Student: The target is the DUF3221 domain-containing protein from Paenibacillus: MKQSGTGERVLKKIIAAWLFMCMLTACTGPTSGGGDITILDKQLIGSTYWIVAEKTHSKEEGPVKIKVDNENTWNLLEVGRTYLSTYSYKSLDKGAKLLSVRHINEGQSATK

The starting antibody Fv, numbered sequentially along each chain, is: VH: EVQLVESGGVLVKPGGSLKLSCAASGFTFSEYNMSWVRQTPEKRLEWVATIYKVRNRKYYTDDVKGRFTVSRDNARNNLFLQMSHLRSEDTGIYYCSRFSSSNALDFWGRGTTLTVSS VL: DIQMTQSPTSLSVSVGETVTITCRISENVEDSLAWYQQKEGKSPQLLVYAADNLEDGVPSRFSGSGSGTQYSLKINSLQSEDFGNYYCQHGDIGRFTFGGGTKVEIK

Tutor: All the structures and outcomes here are model predictions, with no experimental test behind them.

Student: Do VH Tyr52→Glu and VL Ile93→Asp together damage binding to the target?

Tutor: They do; predicted binding suffers badly. In the starting design, our parent, Tyr52 in CDR-H2 rests against target Leu40 and Val52, while Ile93 in CDR-L3 lies against target Val52, Pro63, Val64 and Lys65. The candidate has no reliable pose. Placing carboxylates on these largely nonpolar surfaces is probably costly, though either substitution could be responsible.

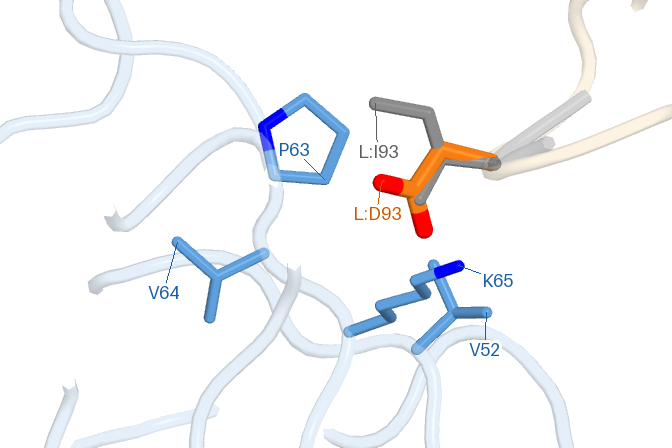
VL Ile93→Asp, overlaid on the parent's pose by target Val52, Pro63, Val64 and Lys65, with the old side chain gray, the new one orange and the target blue. Each close-up shows one of several predicted models, with close polar atoms joined by dashes; some don't hold up in repeat predictions, and the text doesn't count them.

Student: Is VH Tyr52→Asn with VH Lys53→Ile deleterious?

Tutor: Yes, strongly so in the prediction. Again no pose is dependable. Lys53 only grazes target Leu40, Asp41 and Val79, so I suspect the loss of the Tyr52 ring, whose surface a small amide cannot replace.

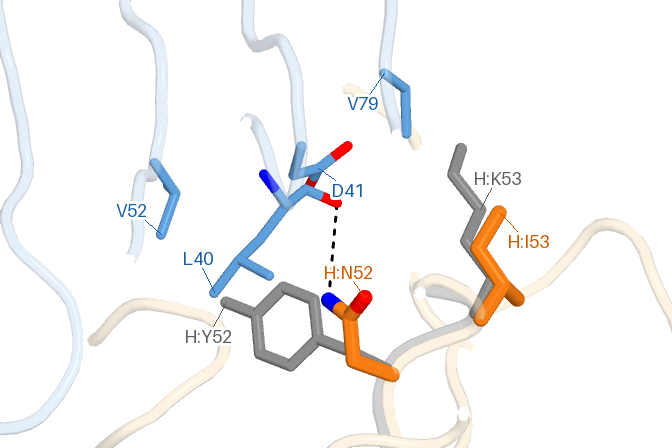
VH Tyr52→Asn and Lys53→Ile near target Leu40, Asp41, Val52 and Val79.

Student: With VH Arg57→His and VL Ile93→Tyr, would the complex be more or less stable?

Tutor: Less stable, by the model. His57 in CDR-H2 still touches target Leu40 and Glu54 and adds Pro63, but lacks arginine's salt bridge to Glu54 and hydrogen bond to the Lys59 backbone. Tyr93 bonds to the backbone of target Asp93 but gives up Pro63 and Val64. Either loss could matter.

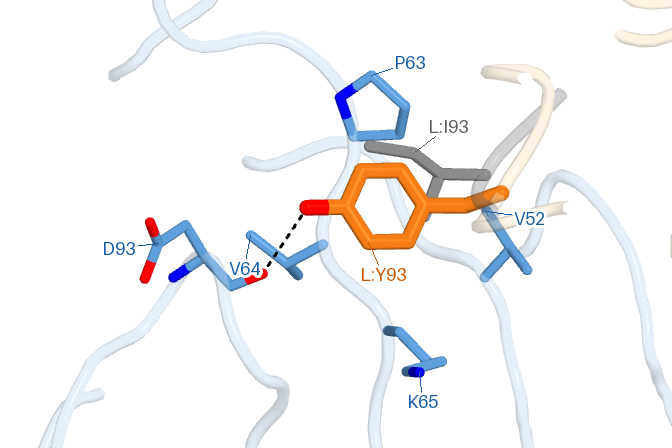
VL Ile93→Tyr with target Val52, Pro63, Val64, Lys65 and Asp93.

Student: Do VH Ser101→Asn and VL Asp92→Val compromise recognition?

Tutor: Yes, predicted recognition is compromised. Ser101 in CDR-H3 forms a backbone-to-backbone hydrogen bond with Leu44, on a target strand; Asn101 merely brushes that stretch. Val92 in CDR-L3 cannot keep aspartate's salt bridge to target Lys65. Two polar links vanish, and their costs can't be separated.

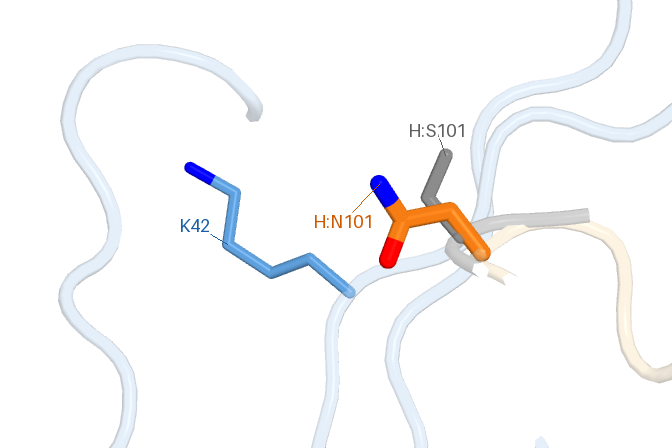
VH Ser101→Asn beside target Lys42.

Student: Would a candidate with VH Thr28→Asp and VL Ser32→Asp outperform the parent?

Tutor: Yes, it is predicted to, and it becomes the parent. In CDR-L1, Ser32 hardly reaches target Ile45, whereas Asp32 packs against it and pairs with target Lys65. That plausibly helps, since VH position 28 makes no steady contact either way. Elsewhere, VH Arg55 gains a salt bridge to target Glu54, while VL Asp92 loses its bridge to Lys65 and VH Arg57 leaves target Leu40.

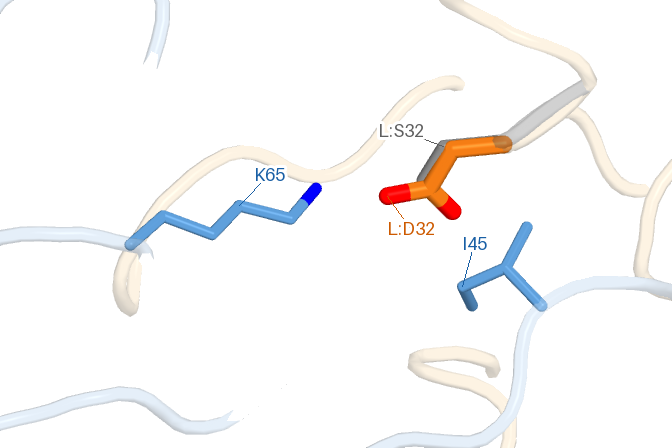
VL Ser32→Asp with target Ile45 and Lys65.

Student: Weaker or stronger with VH Lys53→Arg and VL Ala50→Ser?

Tutor: Stronger, as modelled, so both carry forward. Ser50 in CDR-L2 keeps alanine's contact with target Ile45 and adds a hydrogen bond to the Gly46 backbone, a job that suits a small hydroxyl. Arg53 lies against target Val79 as lysine does, and VH Val54 gains contact there too. Both substitutions may contribute.

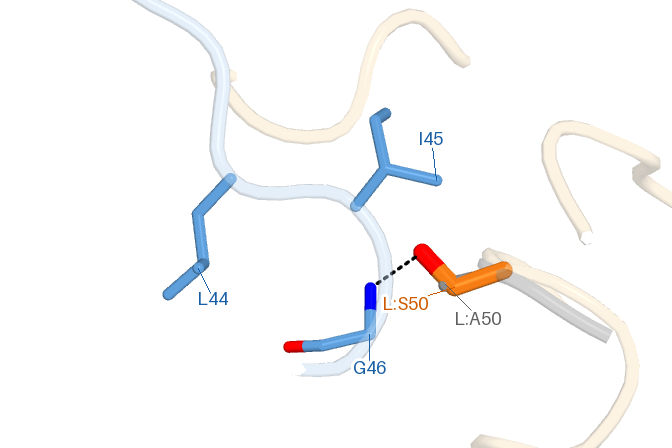
VL Ala50→Ser with target Leu44, Ile45 and Gly46.

Student: Assess whether VH Asn33→Leu with VL Ser50→Tyr harms binding.

Tutor: It does; predicted binding falls sharply, and no trustworthy pose emerges. Tyrosine may be too bulky for serine's place beside target Ile45 and Gly46. Asn33 in CDR-H1 only skims the target in this parent, but hydrogen-bonds to target Asp41 in the starting design, which leucine's side chain cannot do.

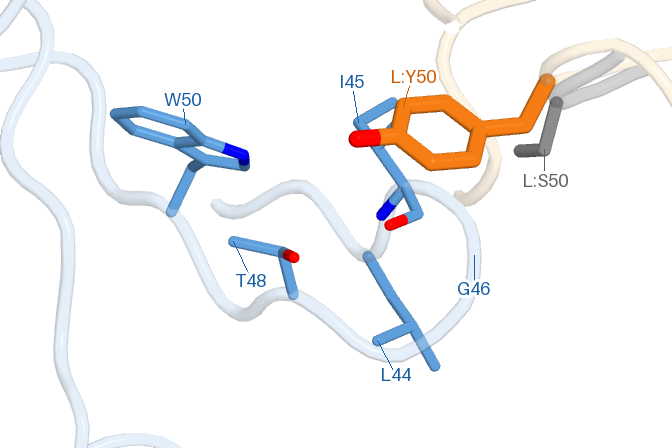
VL Ser50→Tyr, overlaid on the parent's pose by target Leu44, Ile45, Gly46, Thr48 and Trp50.

Student: Are VH Tyr52→Ile and VL Asp32→Glu deleterious?

Tutor: Yes, the model finds them highly deleterious. Glu32 preserves the contact with target Ile45 and the bridge to Lys65. Tyr52 here covers target Leu40 and Asp41, while Ile52 reaches only Leu40. That points tentatively to position 52, where being hydrophobic seems insufficient.

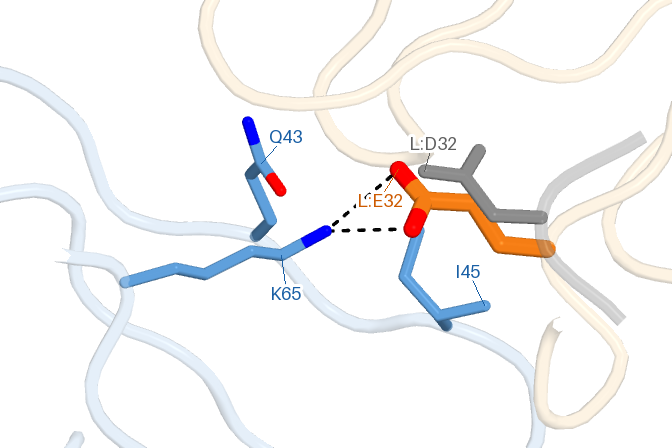
VL Asp32→Glu with target Gln43, Ile45 and Lys65.

Student: Would VH Ser101→Asp and VH Ser102→Asn make the complex more or less stable?

Tutor: About equally stable in the prediction, so the parent stays. Asp101 retains the main-chain bond to target Leu44, and Asn102 bonds to that residue's backbone just as Ser102 does. Preserving the attachment probably explains the tie.

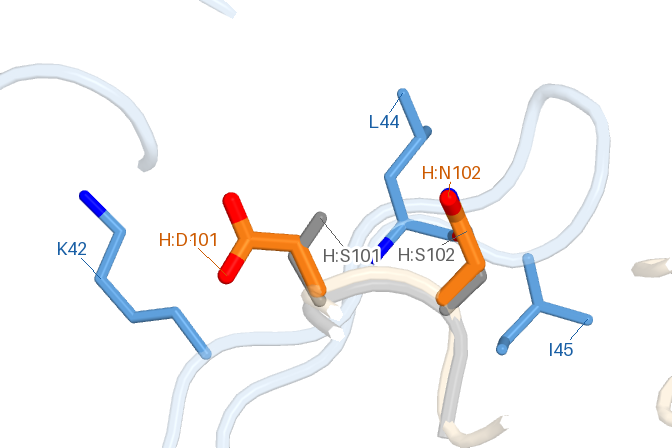
VH Ser101→Asp and Ser102→Asn along target Lys42, Leu44 and Ile45.

Student: Is recognition compromised by VH Tyr52→Met with VH Ser102→Thr?

Tutor: Yes, modelled recognition declines. Flexible Met52 makes only glancing contact with target Leu40 and Asp41, where the ring sits firmly. Thr102 has a hydroxyl yet loses the bond to target Leu44, perhaps because its branch hinders the approach.

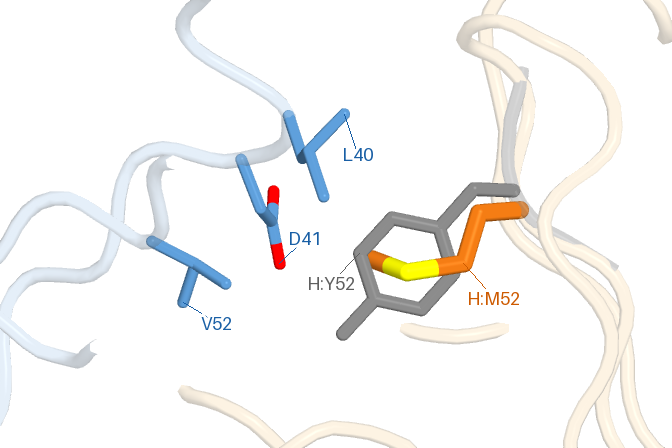
VH Tyr52→Met near target Leu40, Asp41 and Val52.

Student: Is it fair to say that VH Ser101→Ala with VL Asp31→Asn beats the parent?

Tutor: No; predicted performance is on par, and the parent is kept. Ala101 still bonds to target Leu44, since a main-chain bond needs no hydroxyl. VL position 31 just grazes target Ile45 in both forms. VH Ser102 loses its bond to Leu44, suggesting that this bond alone is dispensable.

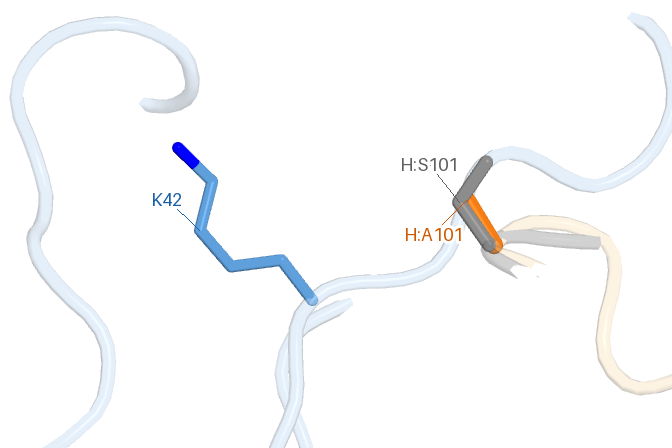
VH Ser101→Ala beside target Lys42.

Student: Is binding weaker or stronger with VH Ala104→Asn and VL Ile93→Arg?

Tutor: Stronger, the model says, and this is the new parent. Arg93 keeps isoleucine's contacts with target Val52, Pro63, Val64 and Lys65, extends to target Asp93, and hydrogen-bonds to the backbones of Pro63 and Asp93. Its long stem can pack while its tip donates bonds. It is the likelier contributor, as VH position 104 has no steady contact before or after. The gain comes despite VL Asp32 losing its bridge to target Lys65.

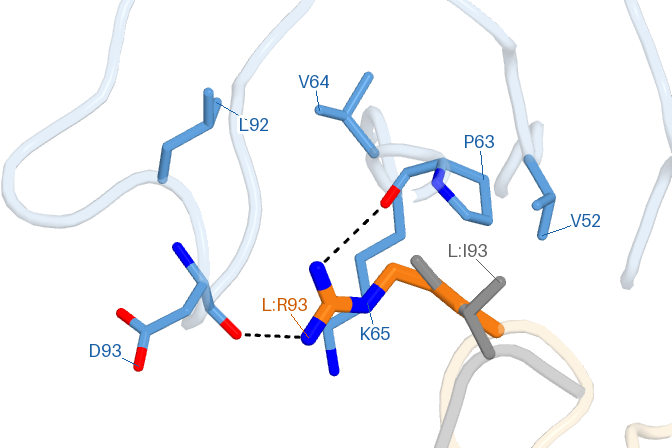
VL Ile93→Arg with target Val52, Pro63, Val64, Lys65, Leu92 and Asp93.

Student: Do VH Ser100→Ile and VL Arg93→Asn damage binding?

Tutor: They do; computed binding suffers. The shorter Asn93 holds target Val52 and Pro63 but loses Val64, Lys65 and Asp93. Ile100 brushes target Asp41, where serine has no steady contact. VH Ser101 switches its backbone bond from target Leu44 to Asp41, and VH Asn33 loses its bond to Asp41. New packing of VL Glu30 against target Trp50 apparently doesn't compensate.

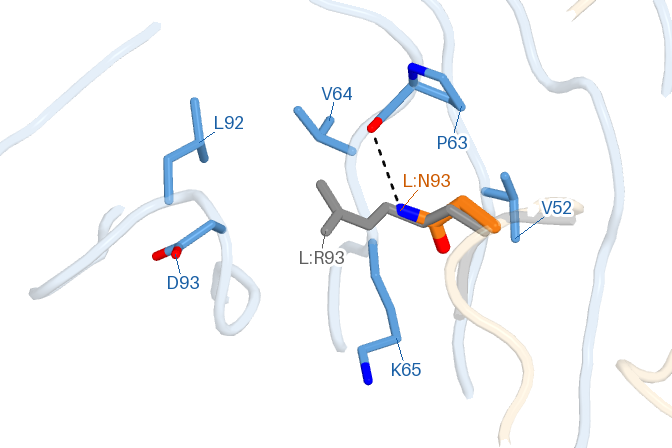
VL Arg93→Asn with target Val52, Pro63, Val64, Lys65, Leu92 and Asp93.

Student: Is VH Asn103→Lys with VL Arg93→Val deleterious?

Tutor: Yes, severely, as predicted. Lys103 keeps asparagine's contact with target Gln43 and adds a salt bridge to Asp41. But Val93 loses both of arginine's hydrogen bonds and its reach to target Val64 and Asp93, and VH Ser101 and Ser102 both release target Leu44. A new charge pair and extra CDR-H2 packing seem a poor trade for those attachments.

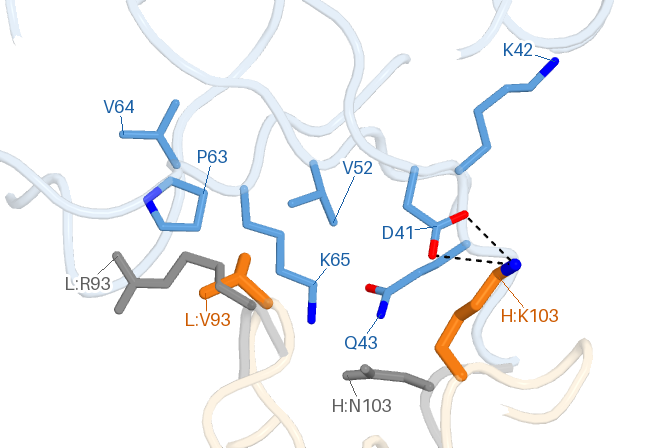
VL Arg93→Val and VH Asn103→Lys with target Asp41, Lys42, Gln43, Val52, Pro63, Val64 and Lys65.

Student: Would the complex be more or less stable with VH Ser100→Tyr and VH Ser102→Ile?

Tutor: Less stable, in the model. Tyr100 gains only a faint touch on target Asp41. Ile102 packs against target Ile45 but gives up serine's bond to Leu44. VH Ser101 also loses Leu44, VH Asn103 loses target Gln43, and VH Val54 loses target Val79. The added bulk may unseat CDR-H3.

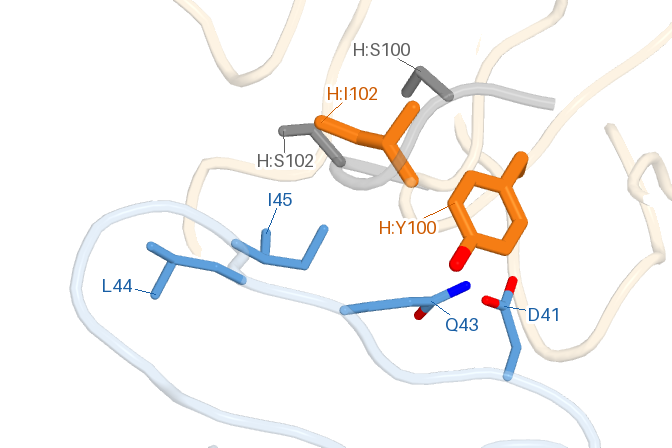
VH Ser102→Ile and Ser100→Tyr along target Asp41, Gln43, Leu44 and Ile45.

Student: Which design comes out best?

Tutor: The one carrying VH Asp28, Arg53 and Asn104 with VL Asp32, Ser50 and Arg93. It is predicted to bind far better than the start, with a confidently modelled interface: VH: EVQLVESGGVLVKPGGSLKLSCAASGFDFSEYNMSWVRQTPEKRLEWVATIYRVRNRKYYTDDVKGRFTVSRDNARNNLFLQMSHLRSEDTGIYYCSRFSSSNNLDFWGRGTTLTVSS VL: DIQMTQSPTSLSVSVGETVTITCRISENVEDDLAWYQQKEGKSPQLLVYSADNLEDGVPSRFSGSGSGTQYSLKINSLQSEDFGNYYCQHGDRGRFTFGGGTKVEIK

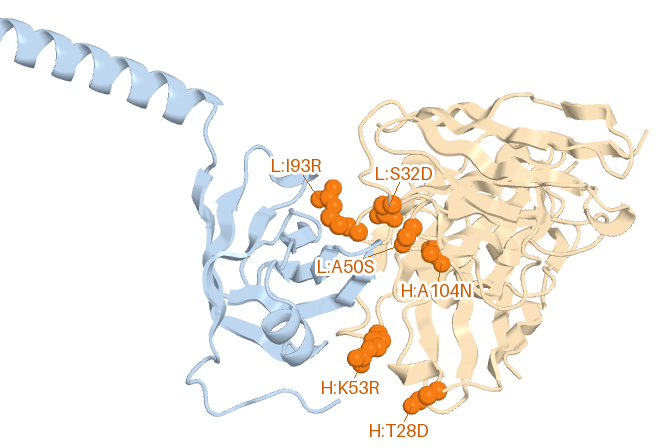
The final complex, with the target pale blue, the binder pale orange and side chains that differ from the start as orange spheres.

Student: What does this target want from a binder?

Tutor: Every candidate pairs substitutions, so individual preferences are inferred. In CDR-H2, the predictions favor aromatic Tyr52 against target Leu40, Arg53 and Val54 against target Val79, Tyr59 on target Pro63, and positive Arg55 and Arg57 facing target Glu54. VH Asn33 supplies an amide for target Asp41.

In CDR-H3, they favor keeping VH position 101 bonded to the backbone of target Leu44. Serine, alanine and aspartate all manage it, and the contacts don't explain why the asparagine candidate does not. Serine or asparagine suits VH 102, with Asn103 against target Gln43.

In VL, they favor long, hydrogen-bonding Arg93 across target Val52, Pro63 to Lys65 and Asp93. Small, polar Ser50 and Asp32 flank target Ile45, and acidic Glu27 meets target Lys94.

The predictions argue against replacing VH Tyr52 or shortening VL Arg93, against bulk at VH 100 or VL 50, and against β-branched residues at VH 102. They also disfavor gaining a side-chain contact at the expense of CDR-H3's hold on the target's backbone.